# A nanobody against Drosophila PLK4, replacement by replacement

## The starting design

The target comes from the Drosophila melanogaster serine/threonine-protein kinase PLK4, and the binder is a 119-residue nanobody. Every structure and outcome here is computed, with no binding measurements behind it.

Target sequence: GPMGQNIPIKRINVPEIGIATELSHGVVQVQFYDGSVVSVIPSMQGGGITYTQPNGTSTHFGKGDDLPFPVRDRVGQIPNIQLKLKTAPLLGS

Starting nanobody: EVQLQESGGGLVQAGGSLRLSCAASGRTDSITSVGWFRQAPGKEREFVAEILLFVDSSYYADSVKGRFTISRDNAKNTVYLQMNSLKPEDTAVYYCAAKVLGSNDYGYWGQGTQVTVSS

Computed backbone of the complex, before any changes:
């Protein structure tokens, strides 16, 4: 699809954590119970992660950046969530 | 099936420095984080530092902040702990440990390397 169109291609419920969504072009978003979101940016799009607070304020963290505790806790869960997404079926199939 | 081996321990005077290495082998592509822990005689093992490999983010116990630095080699089956401004209370056996995909716990441990800081 168009480069500006971020269409969900996979979505899973992660018990005790929230909803993980893989978007077109490879961005992974995890919406946590408190309404915060971590977005994992593929290296081809600059890499790193974006943390969005429940109030909508977003901060980008590059490789090697210090992570505040709330962000660090959430980022630590990402590899296992990505593993679960790998085996999830594509939406609409 | 991750195996970890520490090296770099030794005897050093207070105020000195050491660099520990944690070499990983086996299914190293499954490693998500590496931590350093230490245990002094008669004490419980305590956390020292951790690196999340996905983002290269580091975290330290308060007792070592500003003195110790955890890092990794880009080629990277090796994680380092640079220990500066060492104090006698840093004397301990230092262990590296790894978390792997599918677990939230440190499931793999090295055998330890002795660090002794003389006053």
């Amino acid at each position: 699809g168009p480069m500006g169109q971020n269409i969900p291609i996979k979505r899973i419920n992660v018990p005790e954590i929230g909803i993980a969504t893989e978007l077109s072009h490879g961005v992974v978003q995890v919406q946590f119970y408190d309404g915060s979101v971590v977005s994992v940016i593929p290296s081809m799009q600059g890499g790193g992660i974006t943390y969005t607070q429940p109030n909508g304020t977003s901060t980008h963290f590059g490789k090697g950046d210090d992570l505040p505790f709330p962000v660090r806790d959430r980022v630590g869960q990402i590899p296992n969530i990505q593993l679960k997404l790998k085996t999830a079926p594509l939406l609409g199939s | 099936e991750v195996q970890l081996q520490e090296s770099g321990g030794g005897l050093v005077q207070a105020g000195g420095s050491l660099r520990l290495s944690c070499a990983a082998s086996g299914r190293t592509d499954s490693i998500t984080s590496v931590g350093w822990f230490r245990q002094a005689p008669g004490k419980e093992r305590e956390f020292v530092a951790e690196i999340l490999l996905f983002v290269d983010s580091s975290y330290y116990a308060d007792s070592v902040k500003g003195r110790f630095t955890i890092s990794r080699d880009n080629a990277k089956n090796t994680v380092y702990l640079q220990m500066n401004s060492l104090k006698p209370e840093d004397t301990a056996v230092y262990y590296c440990a790894a978390k792997v995909l599918g677990s939230n716990d440190y499931g793999y441990w090295g055998q330890g390397t002795q660090v002794t800081v003389s006053s």

Numbering runs sequentially along each chain rather than following an antibody scheme.

The nanobody's CDR2 loop lies across the target's Val40, Lys63, Gly64, Leu67, Arg72, Val75 and Ile78. Target Arg72 forms a salt bridge with binder Glu50 and also meets Leu52, Ser57 and Tyr59. Nearby, Thr32 of CDR1 and Leu101 of CDR3 rest on target Pro79, while CDR3 residues 102 to 104 hydrogen-bond to target Asn80.

Each mutant is made from, and compared with, the best design so far, called the incumbent. All replacements are in the binder.

## S57A and G102N

Together, S57A and G102N are predicted to strengthen binding. In CDR2, Ala57 gives up serine's hydrogen bonds to target Arg72 but still touches Leu67. Binder Val55 gains contact with target Gly48, and new backbone hydrogen bonds join Val55 to target Lys63 and Ser58 to target Asp65. In CDR3, Asn102 keeps glycine's backbone bond to Asn80. Closer backbone pairing may explain the gain, though neither replacement is isolated. This mutant becomes the incumbent.

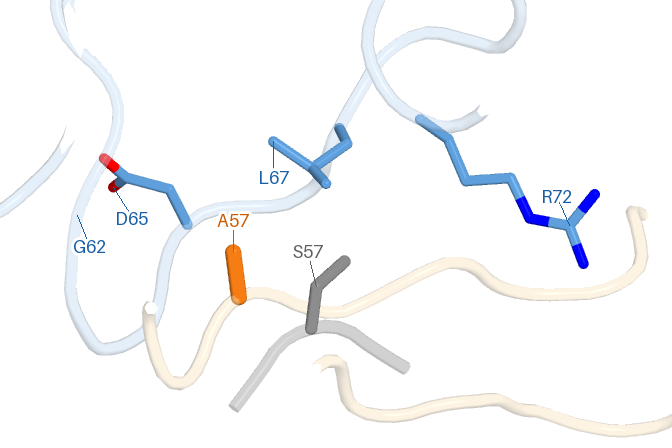
S57A near target Gly62, Asp65, Leu67 and Arg72, with the old side chain gray, the new one orange and target residues blue. The close-ups each come from a single predicted structure, whose polar contacts are dashed; the text goes by what most predictions agree on, which may be fewer bonds.

## D56E and N102G

The mutant with D56E and N102G ranks higher. Glu56 retains aspartate's contacts with target Lys63 and Gly64 and adds a salt bridge to the lysine, plausibly through its longer reach. Position 102 returns to glycine, still bonded to target Asn80. Their contributions cannot be separated, and both are carried forward.

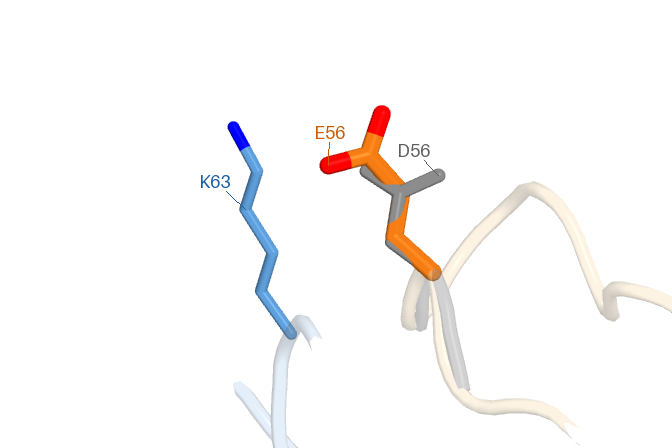
D56E beside target Lys63.

## E50L and N104R

Combining E50L with N104R is predicted to weaken binding greatly. No reliable pose emerges. Leucine cannot reproduce Glu50's salt bridge with target Arg72, and arginine puts a long, charged chain where Asn104 bonded to target Asn80. Losing the charge pair is a plausible cause, but either change could be responsible.

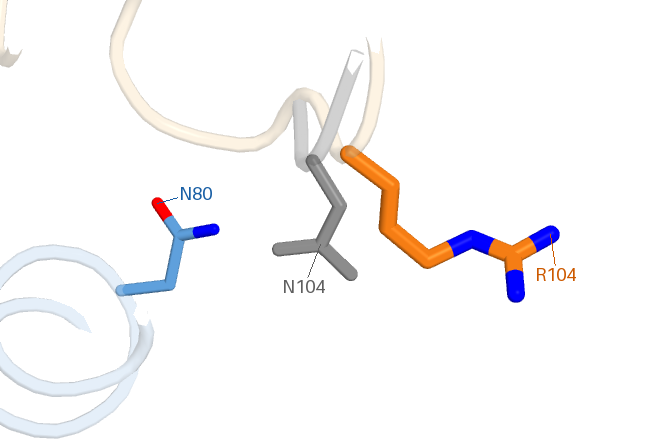
N104R near target Asn80, superimposed on the incumbent's pose.

## L52F

L52F is computed to be favorable. In the incumbent, Leu52 touches only target Val75, whereas Phe52 reaches Leu67, Arg72, Val75 and Gly76. The broad ring probably fills this patch against the target's helix more completely. Binder Phe47 also gains contact with Arg72, and binder Lys99 no longer sits close to that like charge. Phe52 joins the incumbent.

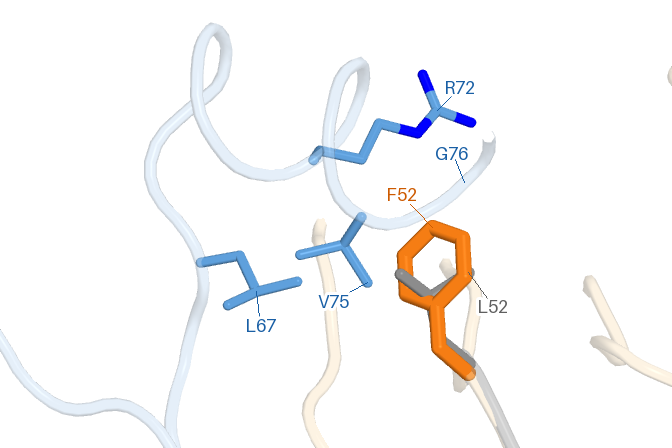
L52F among target Leu67, Arg72, Val75 and Gly76.

## E56W and S58N

With E56W and S58N, the nanobody is predicted to bind much worse. The contacts do not explain why: Trp56 still meets target Lys63 and Gly64, and Asn58 preserves the backbone bonds to Asp65 and Leu67. Glu56 shows no salt bridge in the incumbent's model, although its negative charge may still help near the lysine.

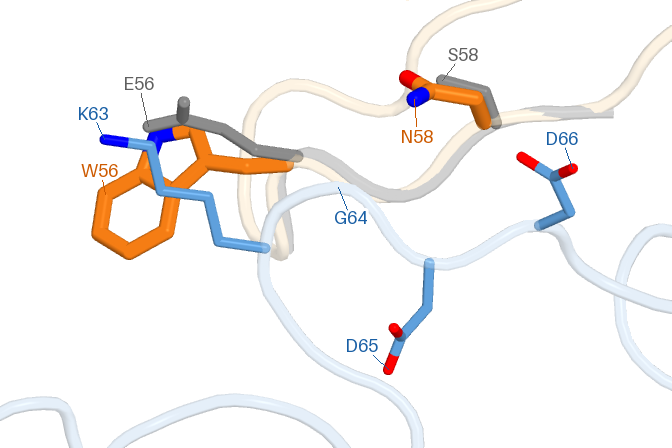
E56W and S58N along target Lys63, Gly64, Asp65 and Asp66.

## V55I and A57F

V55I paired with A57F ranks far lower. Val55 sat against target Gly48, Ile49 and Gly62, but Ile55 only grazes Ile49, Lys63 and Val75 and loses the backbone bond to Lys63. Phe57 spreads from target Leu67 onto Gly48, Ile49, Phe61 and Gly62. Binder Phe54 loses target Val40 and Ile49, and Ser58 loses its bond to Asp65. The added bulk seems to displace CDR2, which a new salt bridge from binder Lys65 to target Asp66 does not offset.

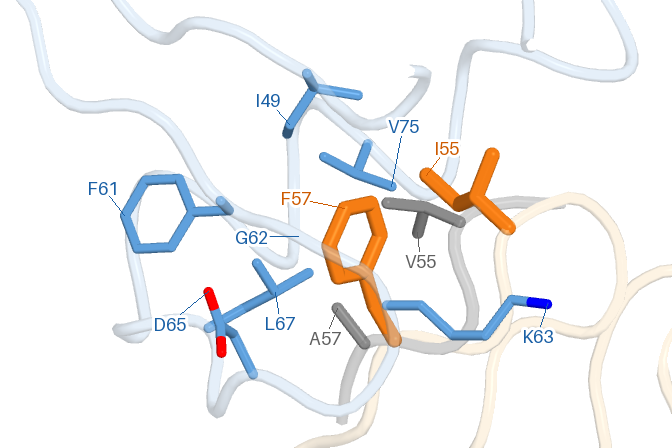
V55I and A57F near target Ile49, Phe61, Gly62, Lys63, Asp65, Leu67 and Val75.

## V55S

V55S is predicted to diminish binding sharply. Serine keeps the backbone bond to target Lys63 and the contact with Gly48, but loses Ile49 and Gly62. Valine's branched, nonpolar side chain probably fills a space that a small polar one leaves partly empty.

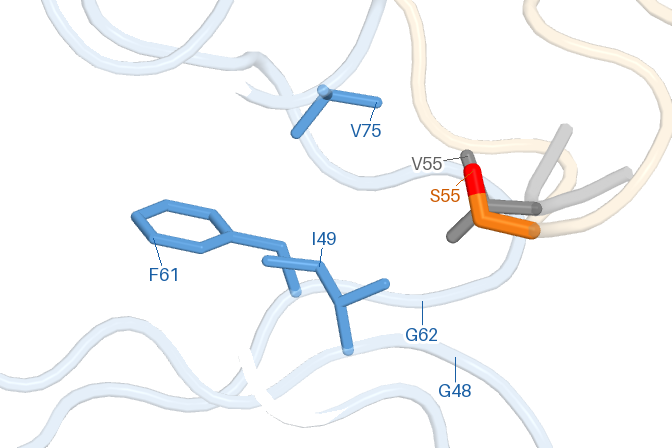
V55S among target Gly48, Ile49, Phe61, Gly62 and Val75.

## G102R and S103T

G102R with S103T leaves the ranking essentially unchanged. Both CDR3 positions keep their backbone bonds to target Asn80. Arg102 adds contact with target Leu83, while binder Asn104 loses its bond to Asn80. These changes may cancel, or each may matter little. The incumbent stays.

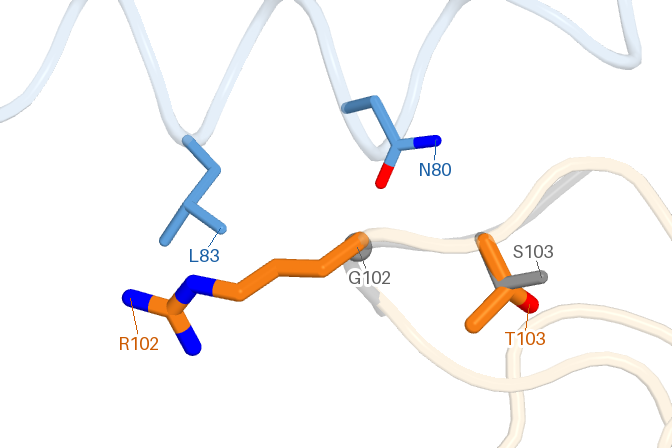
G102R and S103T near target Asn80 and Leu83.

## F52S

F52S is computed to be strongly unfavorable. The mutant cannot be placed on the target with confidence. Serine is too small to cover target Leu67, Arg72, Val75 and Gly76 as the ring did, suggesting that this packing anchors the binder.

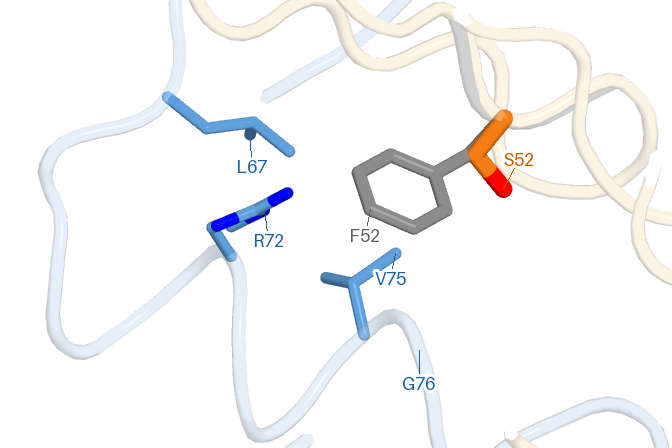
F52S overlaid on the incumbent's pose, with target Leu67, Arg72, Val75 and Gly76.

## Y59L and S103A

The combination of Y59L and S103A ranks much lower, and its pose is uncertain. Tyr59 lay against target Pro68, Phe69 and Arg72, a surface that leucine may cover poorly. Ser103 bonded to target Asn80 through its backbone, which alanine retains. Suspicion therefore falls on losing the tyrosine, though that is not tested alone.

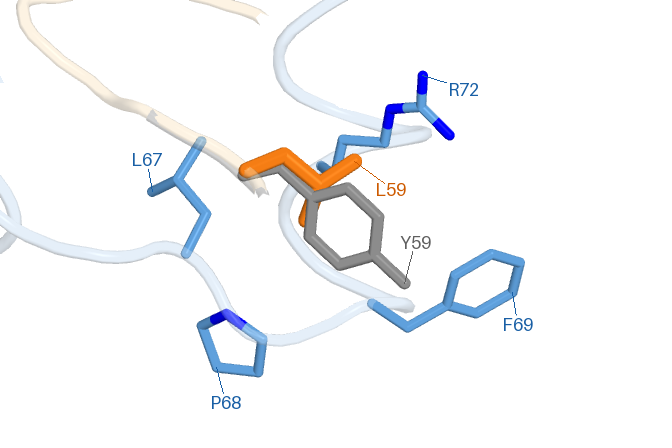
Y59L near target Leu67, Pro68, Phe69 and Arg72, placed on the incumbent's pose.

## S103Y

S103Y is predicted to bind about as well as the incumbent. Tyr103 makes the same backbone bond to target Asn80 as serine, and its ring adds no contact. The side chain here appears to matter little, and serine is kept.

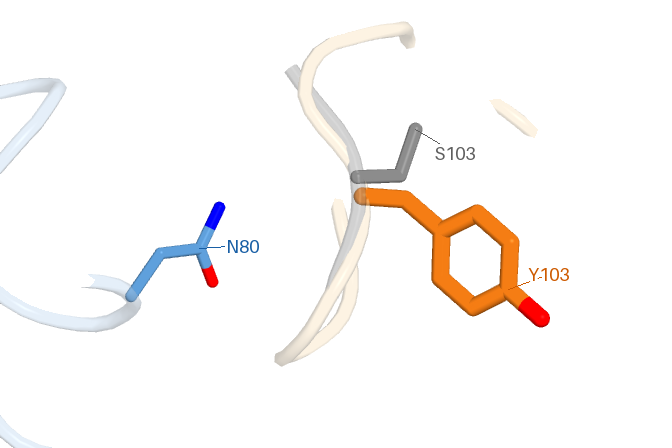
S103Y beside target Asn80.

## E56Y and S58T

E56Y together with S58T is predicted to weaken binding considerably. Tyr56 stays against target Lys63 but loses the backbone bond to Gly64. Thr58 keeps the backbone pairing with target Leu67, yet now bonds to Asp65's backbone through its side chain. Binder Phe54 loses target Ile49, and Val55 loses Gly62, suggesting that the loop sits less snugly.

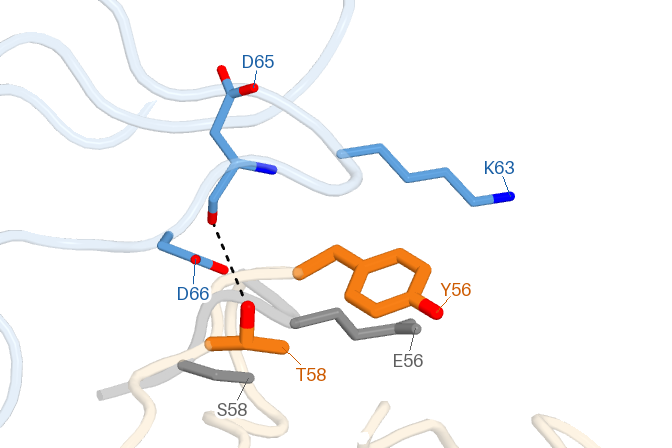
E56Y and S58T near target Lys63, Asp65 and Asp66.

## F52W

The F52W mutant ranks far below the incumbent and has no dependable pose. Tryptophan is aromatic too, but its double ring may not fit where phenylalanine met target Leu67, Arg72, Val75 and Gly76. Together with the serine result, this suggests a space of limited size that needs filling.

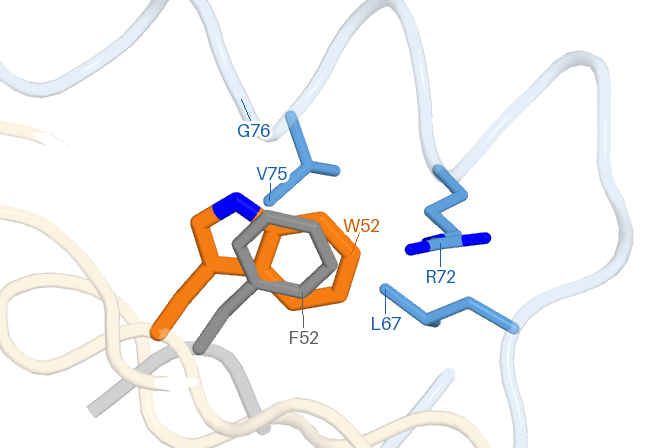
F52W set on the incumbent's pose, beside target Leu67, Arg72, Val75 and Gly76.

## N104D

N104D is computed to be roughly neutral. Aspartate has nearly asparagine's shape and preserves the hydrogen bond to target Asn80. Elsewhere, binder Leu101 gains target Leu83 and Phe47 loses Arg72. The added charge brings no evident benefit, so Asn104 remains.

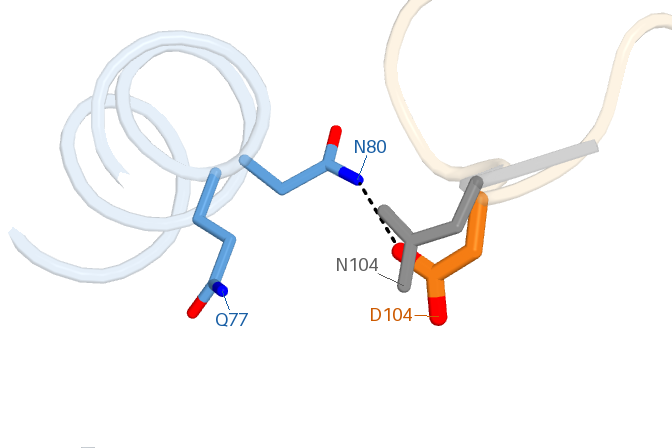
N104D near target Gln77 and Asn80.

## F52Q and S58E

Introducing F52Q and S58E is predicted to diminish binding greatly, leaving no trustworthy pose. Glutamine puts a flexible polar chain where the ring covered target Leu67, Arg72, Val75 and Gly76. Glutamate brings negative charge to a position paired with acidic target Asp65. Either could be costly.

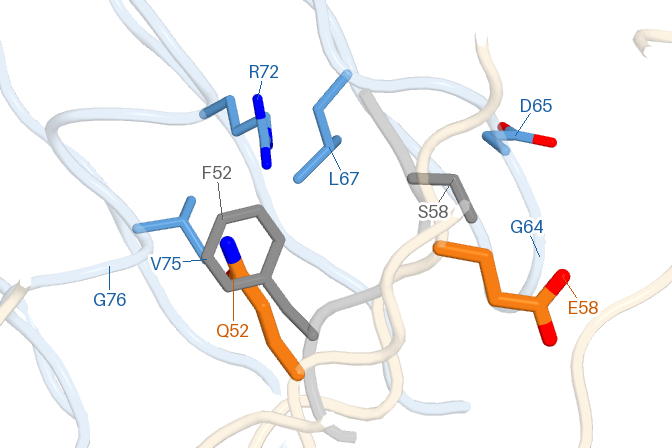
F52Q and S58E laid onto the incumbent's pose, with target Gly64, Asp65, Leu67, Arg72, Val75 and Gly76.

## E56Y

On its own, E56Y is predicted to bind worse. Tyrosine keeps both the contact with target Lys63 and the backbone bond to Gly64, so the contacts offer no explanation. Losing negative charge near the lysine would fit both aromatic replacements here. The drop is smaller than when S58T is also present, suggesting that threonine adds a cost.

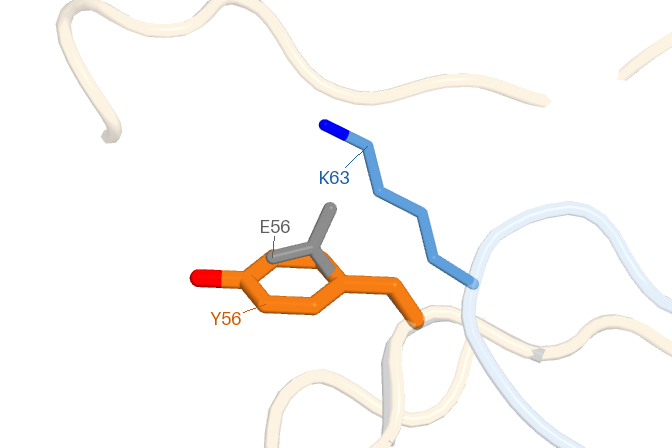
E56Y beside target Lys63.

## F52I and A57H

F52I combined with A57H is computed to be highly unfavorable. The binder's position is left unresolved. Isoleucine lacks the flat ring that spanned target Leu67, Arg72, Val75 and Gly76, and histidine is much bulkier than the alanine against Leu67. Poorer filling and crowding may both contribute.

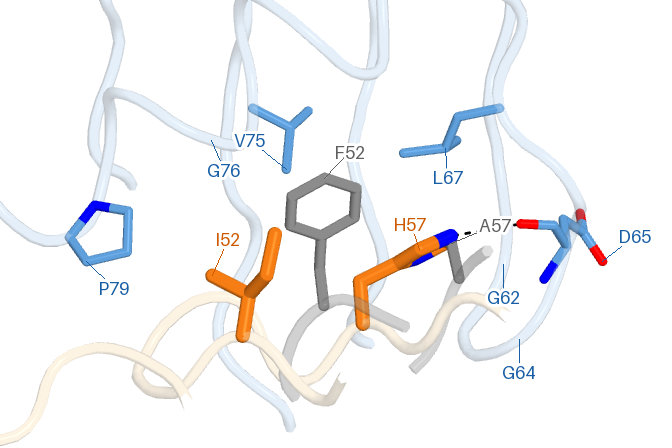
F52I and A57H on the incumbent's pose, near target Gly62, Gly64, Asp65, Leu67, Val75, Gly76 and Pro79.

## F54L and S58D

The mutant carrying F54L and S58D ranks much lower. Phe54 bridged target Val40, Ile49, Val75, Ile78 and Pro79, whereas Leu54 reaches only Ile78. Binder Val55 also loses target Gly62. Asp58 preserves the backbone bonds to target Asp65 and Leu67. Lost hydrophobic packing is the visible difference, but repulsion between the aspartates could share the blame.

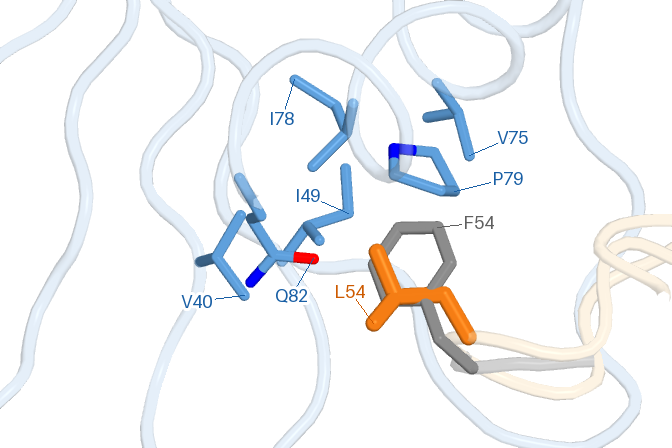
F54L among target Val40, Ile49, Val75, Ile78, Pro79 and Gln82.

## A57F

A57F alone is predicted to weaken binding severely. Alanine touched only target Leu67, and the ring adds Gly48, Ile49, Phe61, Gly62 and Val75. However, binder Phe54 loses target Val40 and Ile49, and Val55 loses Gly48. The ring apparently competes with its neighbors for the same surface, so extra contacts at one position need not help overall. This replacement could also account for the earlier drop with V55I, whose own effect remains unknown.

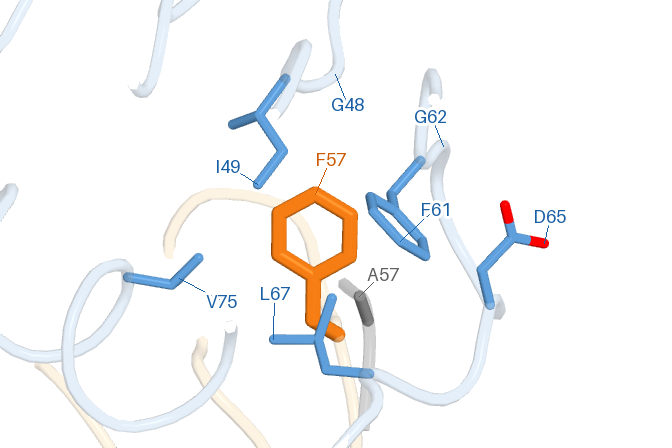
A57F among target Gly48, Ile49, Phe61, Gly62, Asp65, Leu67 and Val75.

## The final design

The best design is the incumbent established by L52F. It differs from the start by L52F, D56E and S57A, ranks far higher, and has a confidently predicted interface.

Final nanobody: EVQLQESGGGLVQAGGSLRLSCAASGRTDSITSVGWFRQAPGKEREFVAEIFLFVEASYYADSVKGRFTISRDNAKNTVYLQMNSLKPEDTAVYYCAAKVLGSNDYGYWGQGTQVTVSS

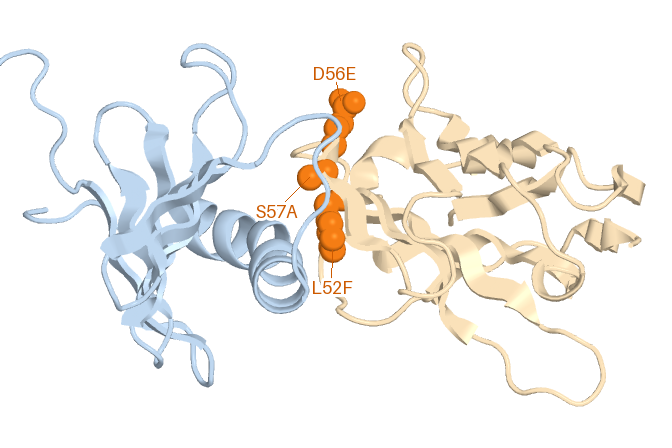
The final complex, with the target pale blue, the binder pale orange and side chains that differ from the start as orange spheres.

## What this target wants from a binder

The predictions favor a closely fitted CDR2. Binder position 52 does best with phenylalanine against target Leu67, Arg72, Val75 and Gly76; leucine ranks lower, and serine and tryptophan far lower. Val55 supplies compact nonpolar packing on target Gly48, Ile49 and Gly62, while small Ala57 seems to leave room for it and for Phe54.

Backbone bonds from binder residues 55, 56 and 58 hold the target's loop between Lys63 and Leu67. Glutamate is favored at 56, near Lys63, and no mutant that replaces Ser58 matches the incumbent. Phe54 on the hydrophobic patch around target Ile78, and Glu50 and Tyr59 at target Arg72, also look worth keeping, though each is replaced only alongside another residue.

CDR3 positions 102 to 104 appear more tolerant, probably because much of their bonding to target Asn80 uses the backbone. The changes that the predictions most clearly discourage are in CDR2: shrinking or overfilling 52, serine at 55, and aromatic bulk at 56 or 57.